# Editing a helical minibinder against rRNA methyltransferase H

The starting design is an 86-residue minibinder that lays two helices against ribosomal RNA large subunit methyltransferase H, from the Terrabacteria group of bacteria.

Target: MTVDLIVVGNLKERYLLEAQREYLKRLQRYGSVRVIEVKEARESKQTSEADIQKLLDEEAQSIREKLQPNTFRIGLVVEGKQLDSVAFSEKIESILTYQSSHLTFIIGGSHGLSSDFKKELNFRLSFSEMTFPHQLMRIIFLEQLYRAMRIRYNEPYHK

Starting binder: GDDEDLDEAIEILADDIKLAAIILIFIFKFLRKEYKKAKKENPDNPKKVRKFLMASLKFLKGWANDIIEDAEELEELEEERRRRRQ

Co-folded model of the target and the binder:
Amino acid sequence: MTVDLIVVGNLKERYLLEAQREYLKRLQRYGSVRVIEVKEARESKQTSEADIQKLLDEEAQSIREKLQPNTFRIGLVVEGKQLDSVAFSEKIESILTYQSSHLTFIIGGSHGLSSDFKKELNFRLSFSEMTFPHQLMRIIFLEQLYRAMRIRYNEPYHK
Amino acid sequence: GDDEDLDEAIEILADDIKLAAIILIFIFKFLRKEYKKAKKENPDNPKKVRKFLMASLKFLKGWANDIIEDAEELEELEEERRRRRQ
Repeated sequence: MTVDLIVVGNLKERYLLEAQREYLKRLQRYGSVRVIEVKEARESKQTSEADIQKLLDEEAQSIREKLQPNTFRIGLVVEGKQLDSVAFSEKIESILTYQSSHLTFIIGGSHGLSSDFKKELNFRLSFSEMTFPHQLMRIIFLEQLYRAMRIRYNEPYHK
Repeated sequence: GDDEDLDEAIEILADDIKLAAIILIFIFKFLRKEYKKAKKENPDNPKKVRKFLMASLKFLKGWANDIIEDAEELEELEEERRRRRQ
């Protein structure tokens, strides 16, 4: 299993960096998991809707440049499908079995993801009806991925 | 062996508690910041803060369940160790 997590922006607090490091350490036994940061586009003081769309398109291009060929693309967006830990574990297993050995999860910046880029996703995932700050979403995702891997490796399958 | 499995379970539980504290600190700092902003901008309607609090509580509930599962695993390993010594 190979997982890329592409995130727009960086972690600004040391305790968030420490949390990320711990989860990445725990995930090593399940496969290759990488965090790939892309630069968040600068915005002006007076940011119009058209200016936001331009910023999102710049961020989308940076994300595309980091995508591996033949990767299964999952965006973390509030309008995505909510999955509990078991359903999330089963979704990952299904993708690995029938779609690709490489998954890419994508978290947008402060303004989310470009609507055109969202059309390029294979699946839209949500952990909450409310949008969390993107820095916290990264840590939440890593914890949820770790939990899904524990479920996948700790329970026998009956088909 | 058994002692290595028990030591690993203890470390996982201790790290779970530490990570929960880190996440809680972040949530508290963000809630306080957003509450101050919402109160300043619209003092009678903190709906965004309330929605964030509810989402945070639902996430923390799941986290608490994860810690409980790790503690139950630790208890099982300790019980197995005791039985083998008899």

The binder's Leu19, Ile23, Phe26, Phe30, Phe52 and Phe59 cover a largely nonpolar target surface that includes Tyr15, Tyr23, Met130, Pro133, Leu136 and Ile140. Alongside, the binder's Asp16, Asp66 and Asp70 pair with the target's Arg26, Arg147 and Arg150.

All structures and binding effects here are computed, with no experimental test behind them. Each variant edits the best design so far, the incumbent, and is compared with it.

## 1. Lys29Glu

The binder's Lys29, on the first helix, only grazes target Tyr15. Reversing its charge is predicted to strengthen binding greatly, and this becomes the incumbent.

Glu29 makes little contact too, but the pose shifts: binder Asp16 gains a salt bridge to target Arg150, and binder Asp15 escapes the like charge of target Glu22. The benefit probably comes from this repositioning.

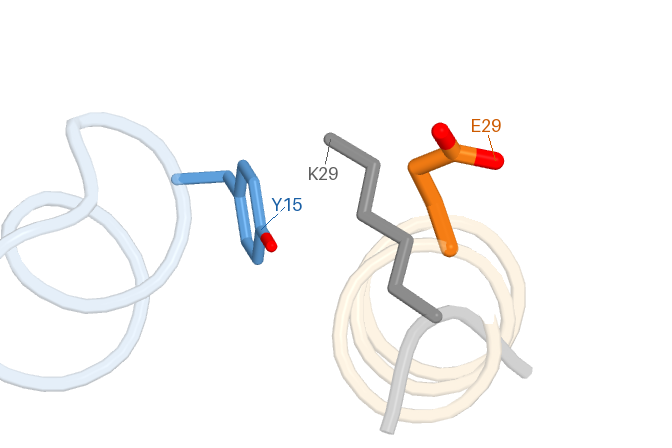
Lys29Glu near Tyr15, with the old side chain gray, the new one orange and target residues blue. The close-ups each come from a single predicted structure, whose polar contacts are dashed; the text counts only contacts that most of the models share.

## 2. Leu13Thr and Phe28Tyr

Leu13 rests against target Tyr157, while Phe28 has no lasting partner. Predicted affinity falls sharply, so the incumbent stays.

The model cannot place this variant reliably. Threonine is smaller and less helix-friendly than leucine, which may matter.

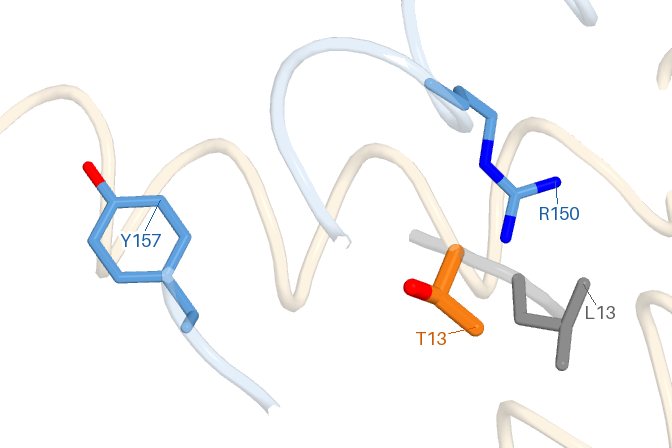
Leu13Thr with target Arg150 and Tyr157.

## 3. Gly1Met and Phe30Trp

Gly1 is free of the target; Phe30 touches its Glu13, Tyr15, Leu16, Pro133 and Leu136. Predicted affinity rises substantially, and both edits carry forward.

In a shifted pose, Trp30 lies against target Phe132, Pro133 and Leu136, and binder Leu31 and Phe59 reach target Met130. The broader ring plausibly suits this nonpolar patch, though Met1, which brushes target Pro156, may contribute.

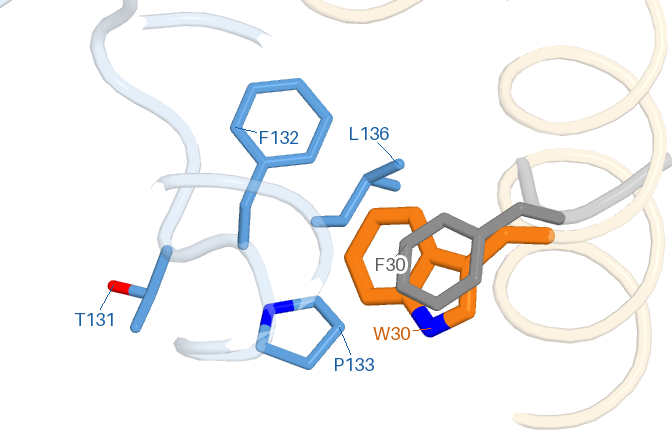
Phe30Trp with target Phe132, Pro133 and Leu136, the old binder laid onto the new pose.

## 4. Asp16Glu, Ala55Val, Asp66Thr and Leu77Ile

Asp16 bonds to target Arg26 and Tyr146, Ala55 meets Glu129 and Met130, and Asp66 pairs with Arg147. Leu77 has no partner. The set is predicted to weaken binding severely and is dropped.

No dependable pose emerges. Valine, threonine and isoleucine all branch near the backbone and could together destabilize the second helix.

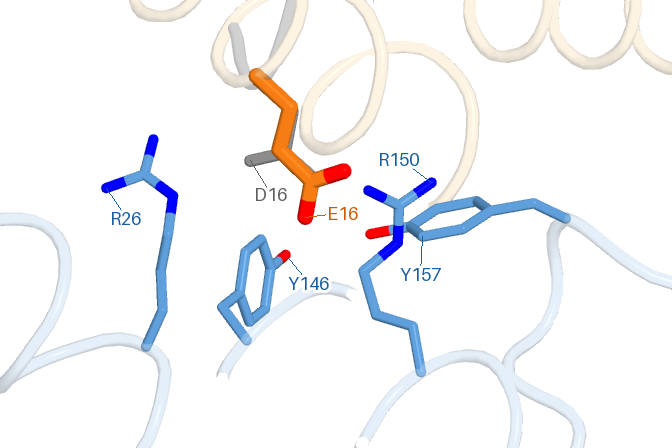
Asp16Glu with target Arg26, Tyr146 and Arg150.

## 5. Ala9Leu, Asp15Ser, Ile27Ser and Arg83Lys

Ile27 covers target Leu136 and Ile140, Asp15 skims Arg26, and the other two make no steady contact. A steep fall in predicted affinity leaves the incumbent in place.

Ser15 hydrogen-bonds to target Arg26, but Ser27 loses Ile140 and hardly reaches Leu136. A small polar group in this greasy spot is the likeliest cause.

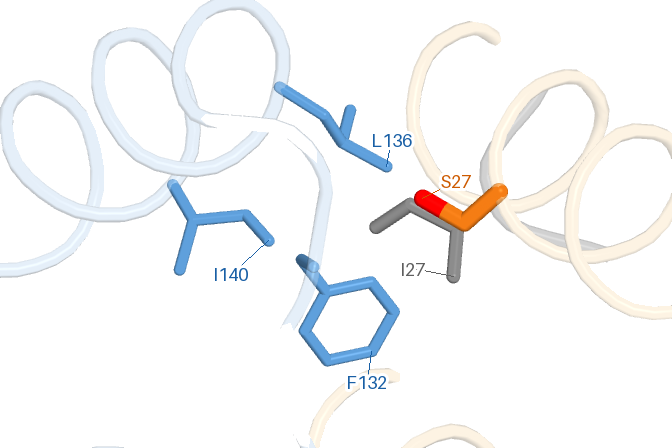
Ile27Ser with target Phe132, Leu136 and Ile140.

## 6. Trp30Gly and Asp66Leu

Trp30 sits on the patch around target Pro133, and Asp66 forms a salt bridge with Arg147. These edits are predicted to weaken binding and are discarded.

Gly30 vacates the patch, and binder Leu31 and Phe59 lose target Met130. Leu66 still touches Arg147, without the charge pairing. The missing ring probably matters more.

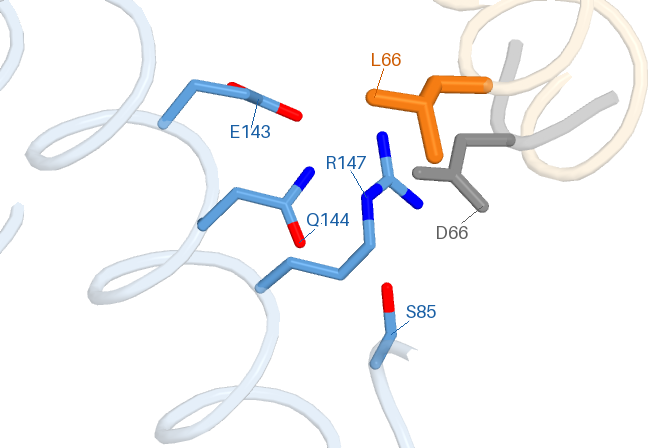
Asp66Leu with target Glu143, Gln144 and Arg147.

## 7. Phe26Met, Arg50Asp, Trp63Phe and Asp66Gly

Phe26 contacts target Tyr15, Trp63 spans Ile140 and Glu143, and Asp66 engages Arg147; Arg50 has no partner. Predicted affinity falls, and the incumbent holds.

Met26 keeps Tyr15, Phe63 keeps only Glu143, and Gly66 retains just a backbone hydrogen bond to Arg147. The cost could lie in the combination, or in the charge reversal at binder position 50.

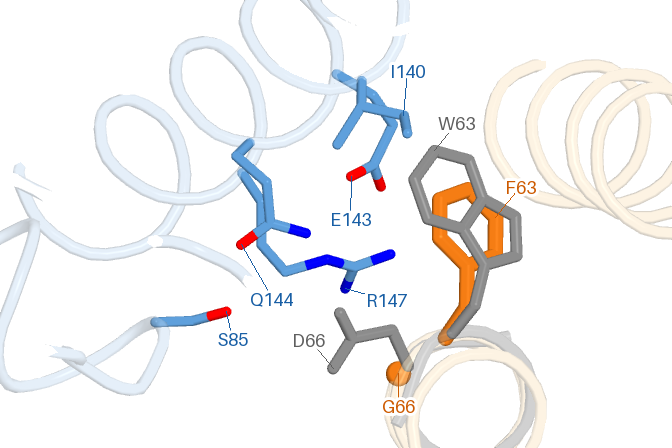
Asp66Gly and Trp63Phe with target Ile140, Glu143 and Arg147.

## 8. Leu13Asn, Phe52Met, Trp63Met and Glu73Asp

Phe52 leans on target Met130, and Trp63 on Ile140 and Glu143. Leu13 just reaches Arg150, and Glu73 skirts Pro156 and Tyr157. The variant is predicted to weaken binding considerably and is set aside.

Met52 hardly meets target Met130, which binder Ala55 and Phe59 also lose, and Met63 leaves Ile140. Thinner packing around Met130 is one plausible explanation.

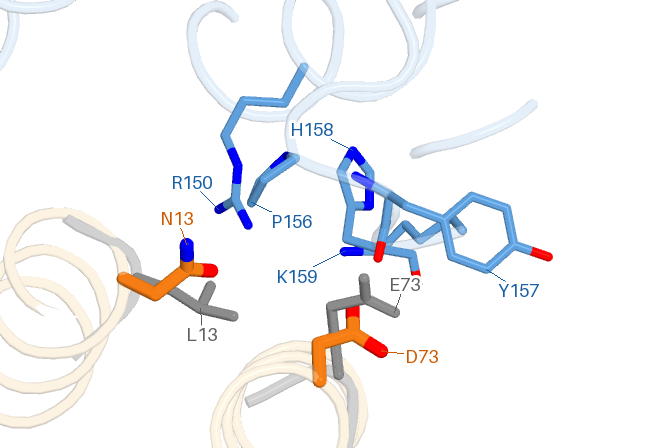
Glu73Asp and Leu13Asn with target Arg150, Tyr157, His158 and Lys159.

## 9. Ala55Leu and Asp66Glu

Ala55 faces target Glu129 and Met130; Asp66 pairs with Arg147 near the like-charged Glu143. Predicted affinity is about level, so neither edit is kept.

Leu55 has the same partners. Glu66 adds hydrogen bonds to target Ser85 and Gln144, while binder Phe52 loses Met130, so gains and losses may cancel.

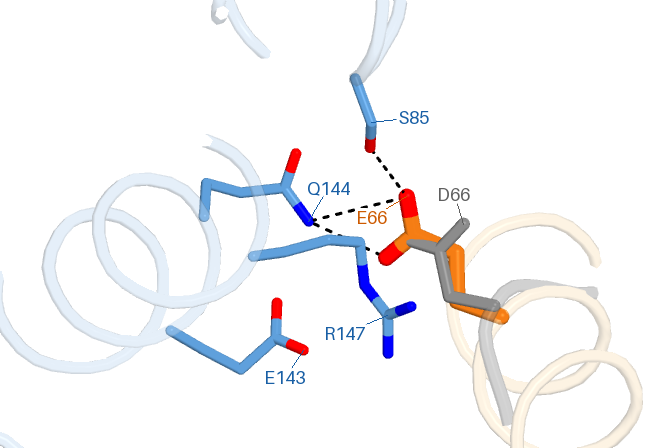
Asp66Glu with target Ser85, Glu143, Gln144 and Arg147.

## 10. Phe26Val

Phe26 lies against target Tyr15. This edit leaves predicted affinity essentially unchanged, and the incumbent remains.

Valine still reaches Tyr15, suggesting that the contact needs no aromatic ring from the binder.

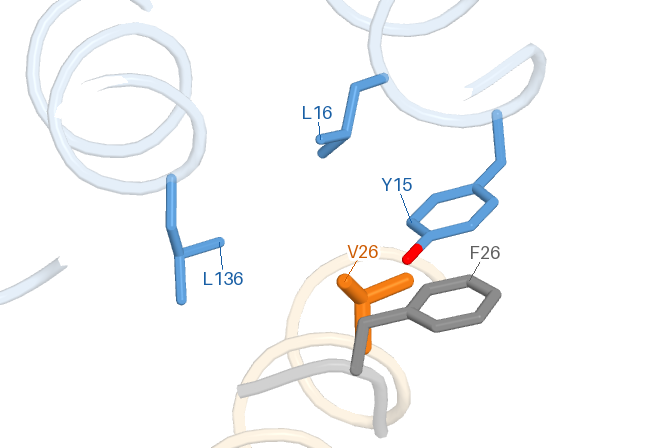
Phe26Val with target Tyr15, Leu16 and Leu136.

## 11. Ile12Gln and Ile23Val

Ile12 brushes target Tyr146, and Ile23 contacts Ile139. Together the edits are predicted to strengthen binding, giving a new incumbent.

Val23 keeps Ile139, and Gln12 lightly touches both Arg26 and Tyr146. Glutamine may suit that polar rim, but such small contact changes do not explain the gain.

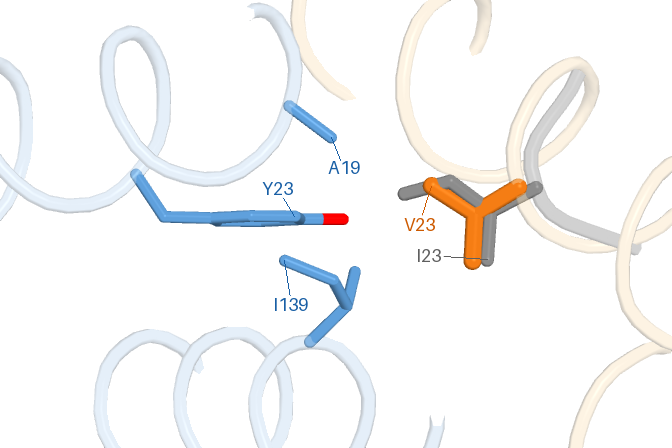
Ile23Val with target Ala19, Tyr23 and Ile139.

## 12. Lys51Arg and Trp63Phe

Lys51 has no steady partner, while Trp63 covers target Ile140 and Glu143. Predicted affinity holds steady, and the edits are not adopted.

Phe63 gives up Ile140, but binder Asp66 gains hydrogen bonds to target Ser85 and Arg147 and clears Glu143, perhaps compensating.

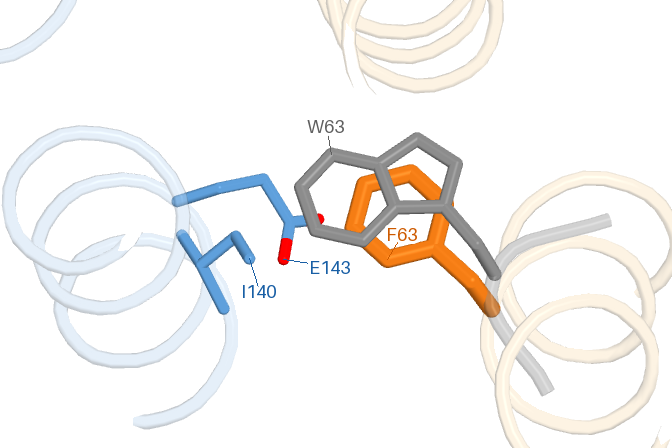
Trp63Phe with target Ile140 and Glu143.

## 13. Ile27Leu and Lys58Tyr

Ile27 sits against target Leu136 and Ile140, and Lys58 grazes Glu129. Predicted affinity falls a long way; the incumbent stands.

Leu27 misses Ile140, and Tyr58 finds no partner. The pose shifts, parting binder Val23, Trp30 and Leu31 from target Ile139, Phe132 and Met130, respectively. As with Ser27, the loss of Ile140 suggests that isoleucine's shape matters, though neither edit is tested alone.

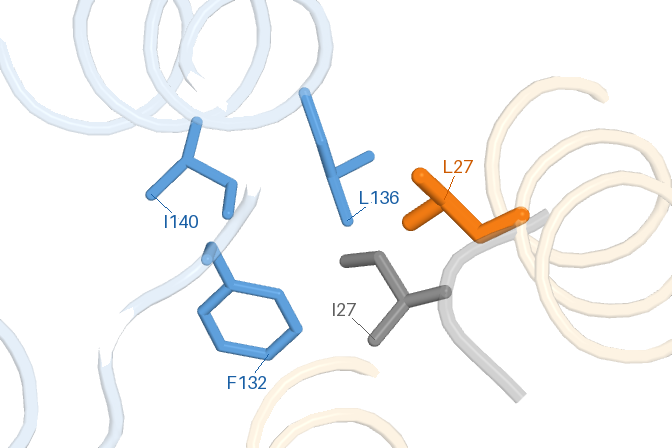
Ile27Leu with target Phe132, Leu136 and Ile140.

## 14. Gln12Met and Leu31Tyr

Gln12 lies loosely by target Arg26 and Tyr146, and Leu31 contacts Met130. The pair is predicted to weaken binding markedly and goes no further.

Met12 only skims target Arg29, and Tyr31 loses Met130. The bulkier ring may not fit there, or the rim may prefer a polar residue at 12.

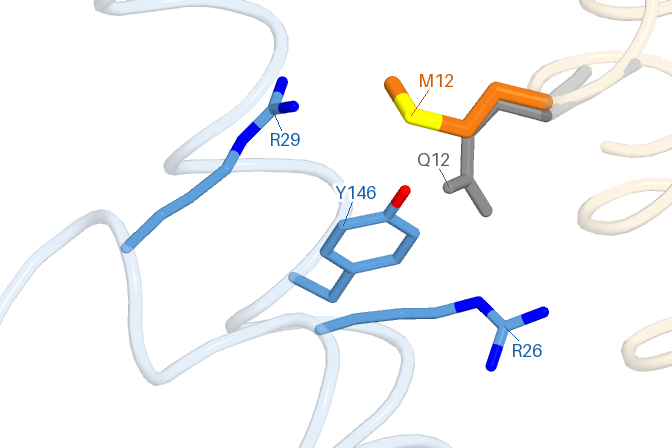
Gln12Met with target Arg26, Arg29 and Tyr146.

## 15. Ala55Leu and Asp66Gly

Ala55 adjoins target Glu129 and Met130, and Asp66 pairs with Arg147 beside Glu143. With predicted affinity much the same, the incumbent is retained.

Leu55 keeps both neighbors, and Gly66 holds Arg147 through the backbone alone. Losing the salt bridge may be offset by relief from Glu143's repulsion.

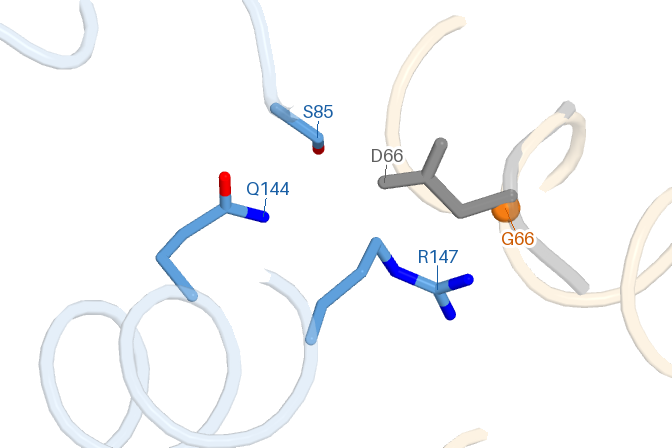
Asp66Gly with target Ser85, Gln144 and Arg147.

## 16. Asp15Ser, Ala21Thr, Phe26Met and Trp63Phe

Asp15 hardly reaches target Arg26, Ala21 has no partner, Phe26 meets Tyr15, and Trp63 meets Ile140 and Glu143. Predicted affinity rises, and all four edits enter the incumbent.

Ser15 hydrogen-bonds to Arg26, Met26 keeps Tyr15, and Phe63 keeps Glu143. Binder Val23, Phe59 and Asp66 gain target Tyr23, Phe127 and Ser85, respectively. Smaller side chains may let the helices settle better, but no single edit can be credited.

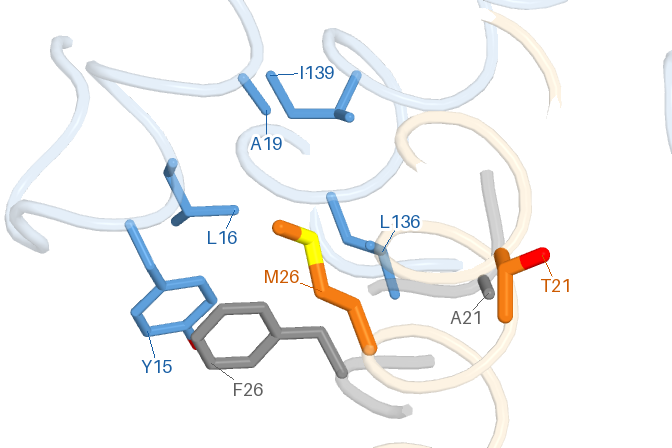
Phe26Met and Ala21Thr with target Tyr15, Leu16 and Leu136.

## 17. Ala55Leu

Ala55 again borders target Glu129 and Met130. Predicted affinity scarcely moves, so alanine stays.

Leucine touches the same residues, and its extra bulk apparently adds nothing.

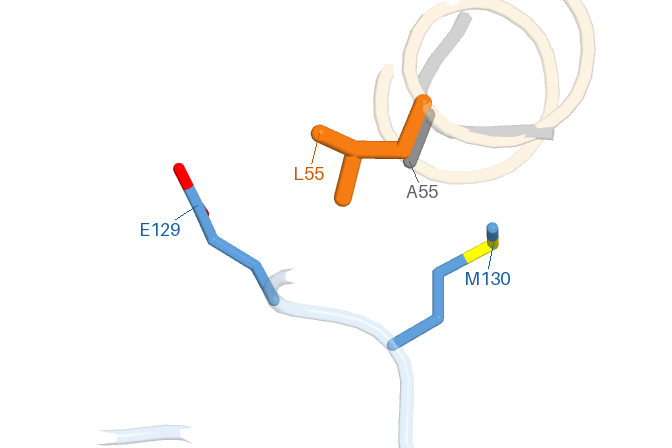
Ala55Leu with target Glu129 and Met130.

## What this target wants

Variant 16 is the best overall, with a confidently modeled interface and far higher predicted affinity than the start.

Final binder: MDDEDLDEAIEQLASDIKLATIVLIMIFEWLRKEYKKAKKENPDNPKKVRKFLMASLKFLKGFANDIIEDAEELEELEEERRRRRQ

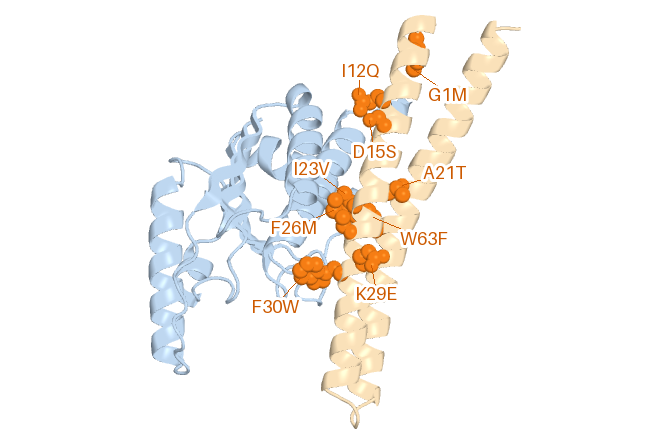
The final complex, with the target pale blue, the binder pale orange and side chains that differ from the start as orange spheres.

The predictions favor a nonpolar center: binder Val23 against target Tyr23 and Ile139, Ile27 against Ile140, Trp30 against Pro133 and Leu136, and Leu31 and Phe59 against Met130. Around it, they favor binder Asp16 and Asp70 paired with the target's Arg26, Arg147 and Arg150, small polar Ser15 beside Arg26, and glutamate over lysine at binder position 29.

Other binder positions look more forgiving: 26 accepts several nonpolar side chains, 55 alanine or leucine, 63 tryptophan or phenylalanine, and 66 can do without its salt bridge.

The predictions argue against replacing binder Ile27, stripping the ring from 30, putting tyrosine at 31 or making 13 small and polar, although each warning comes from variants with several edits.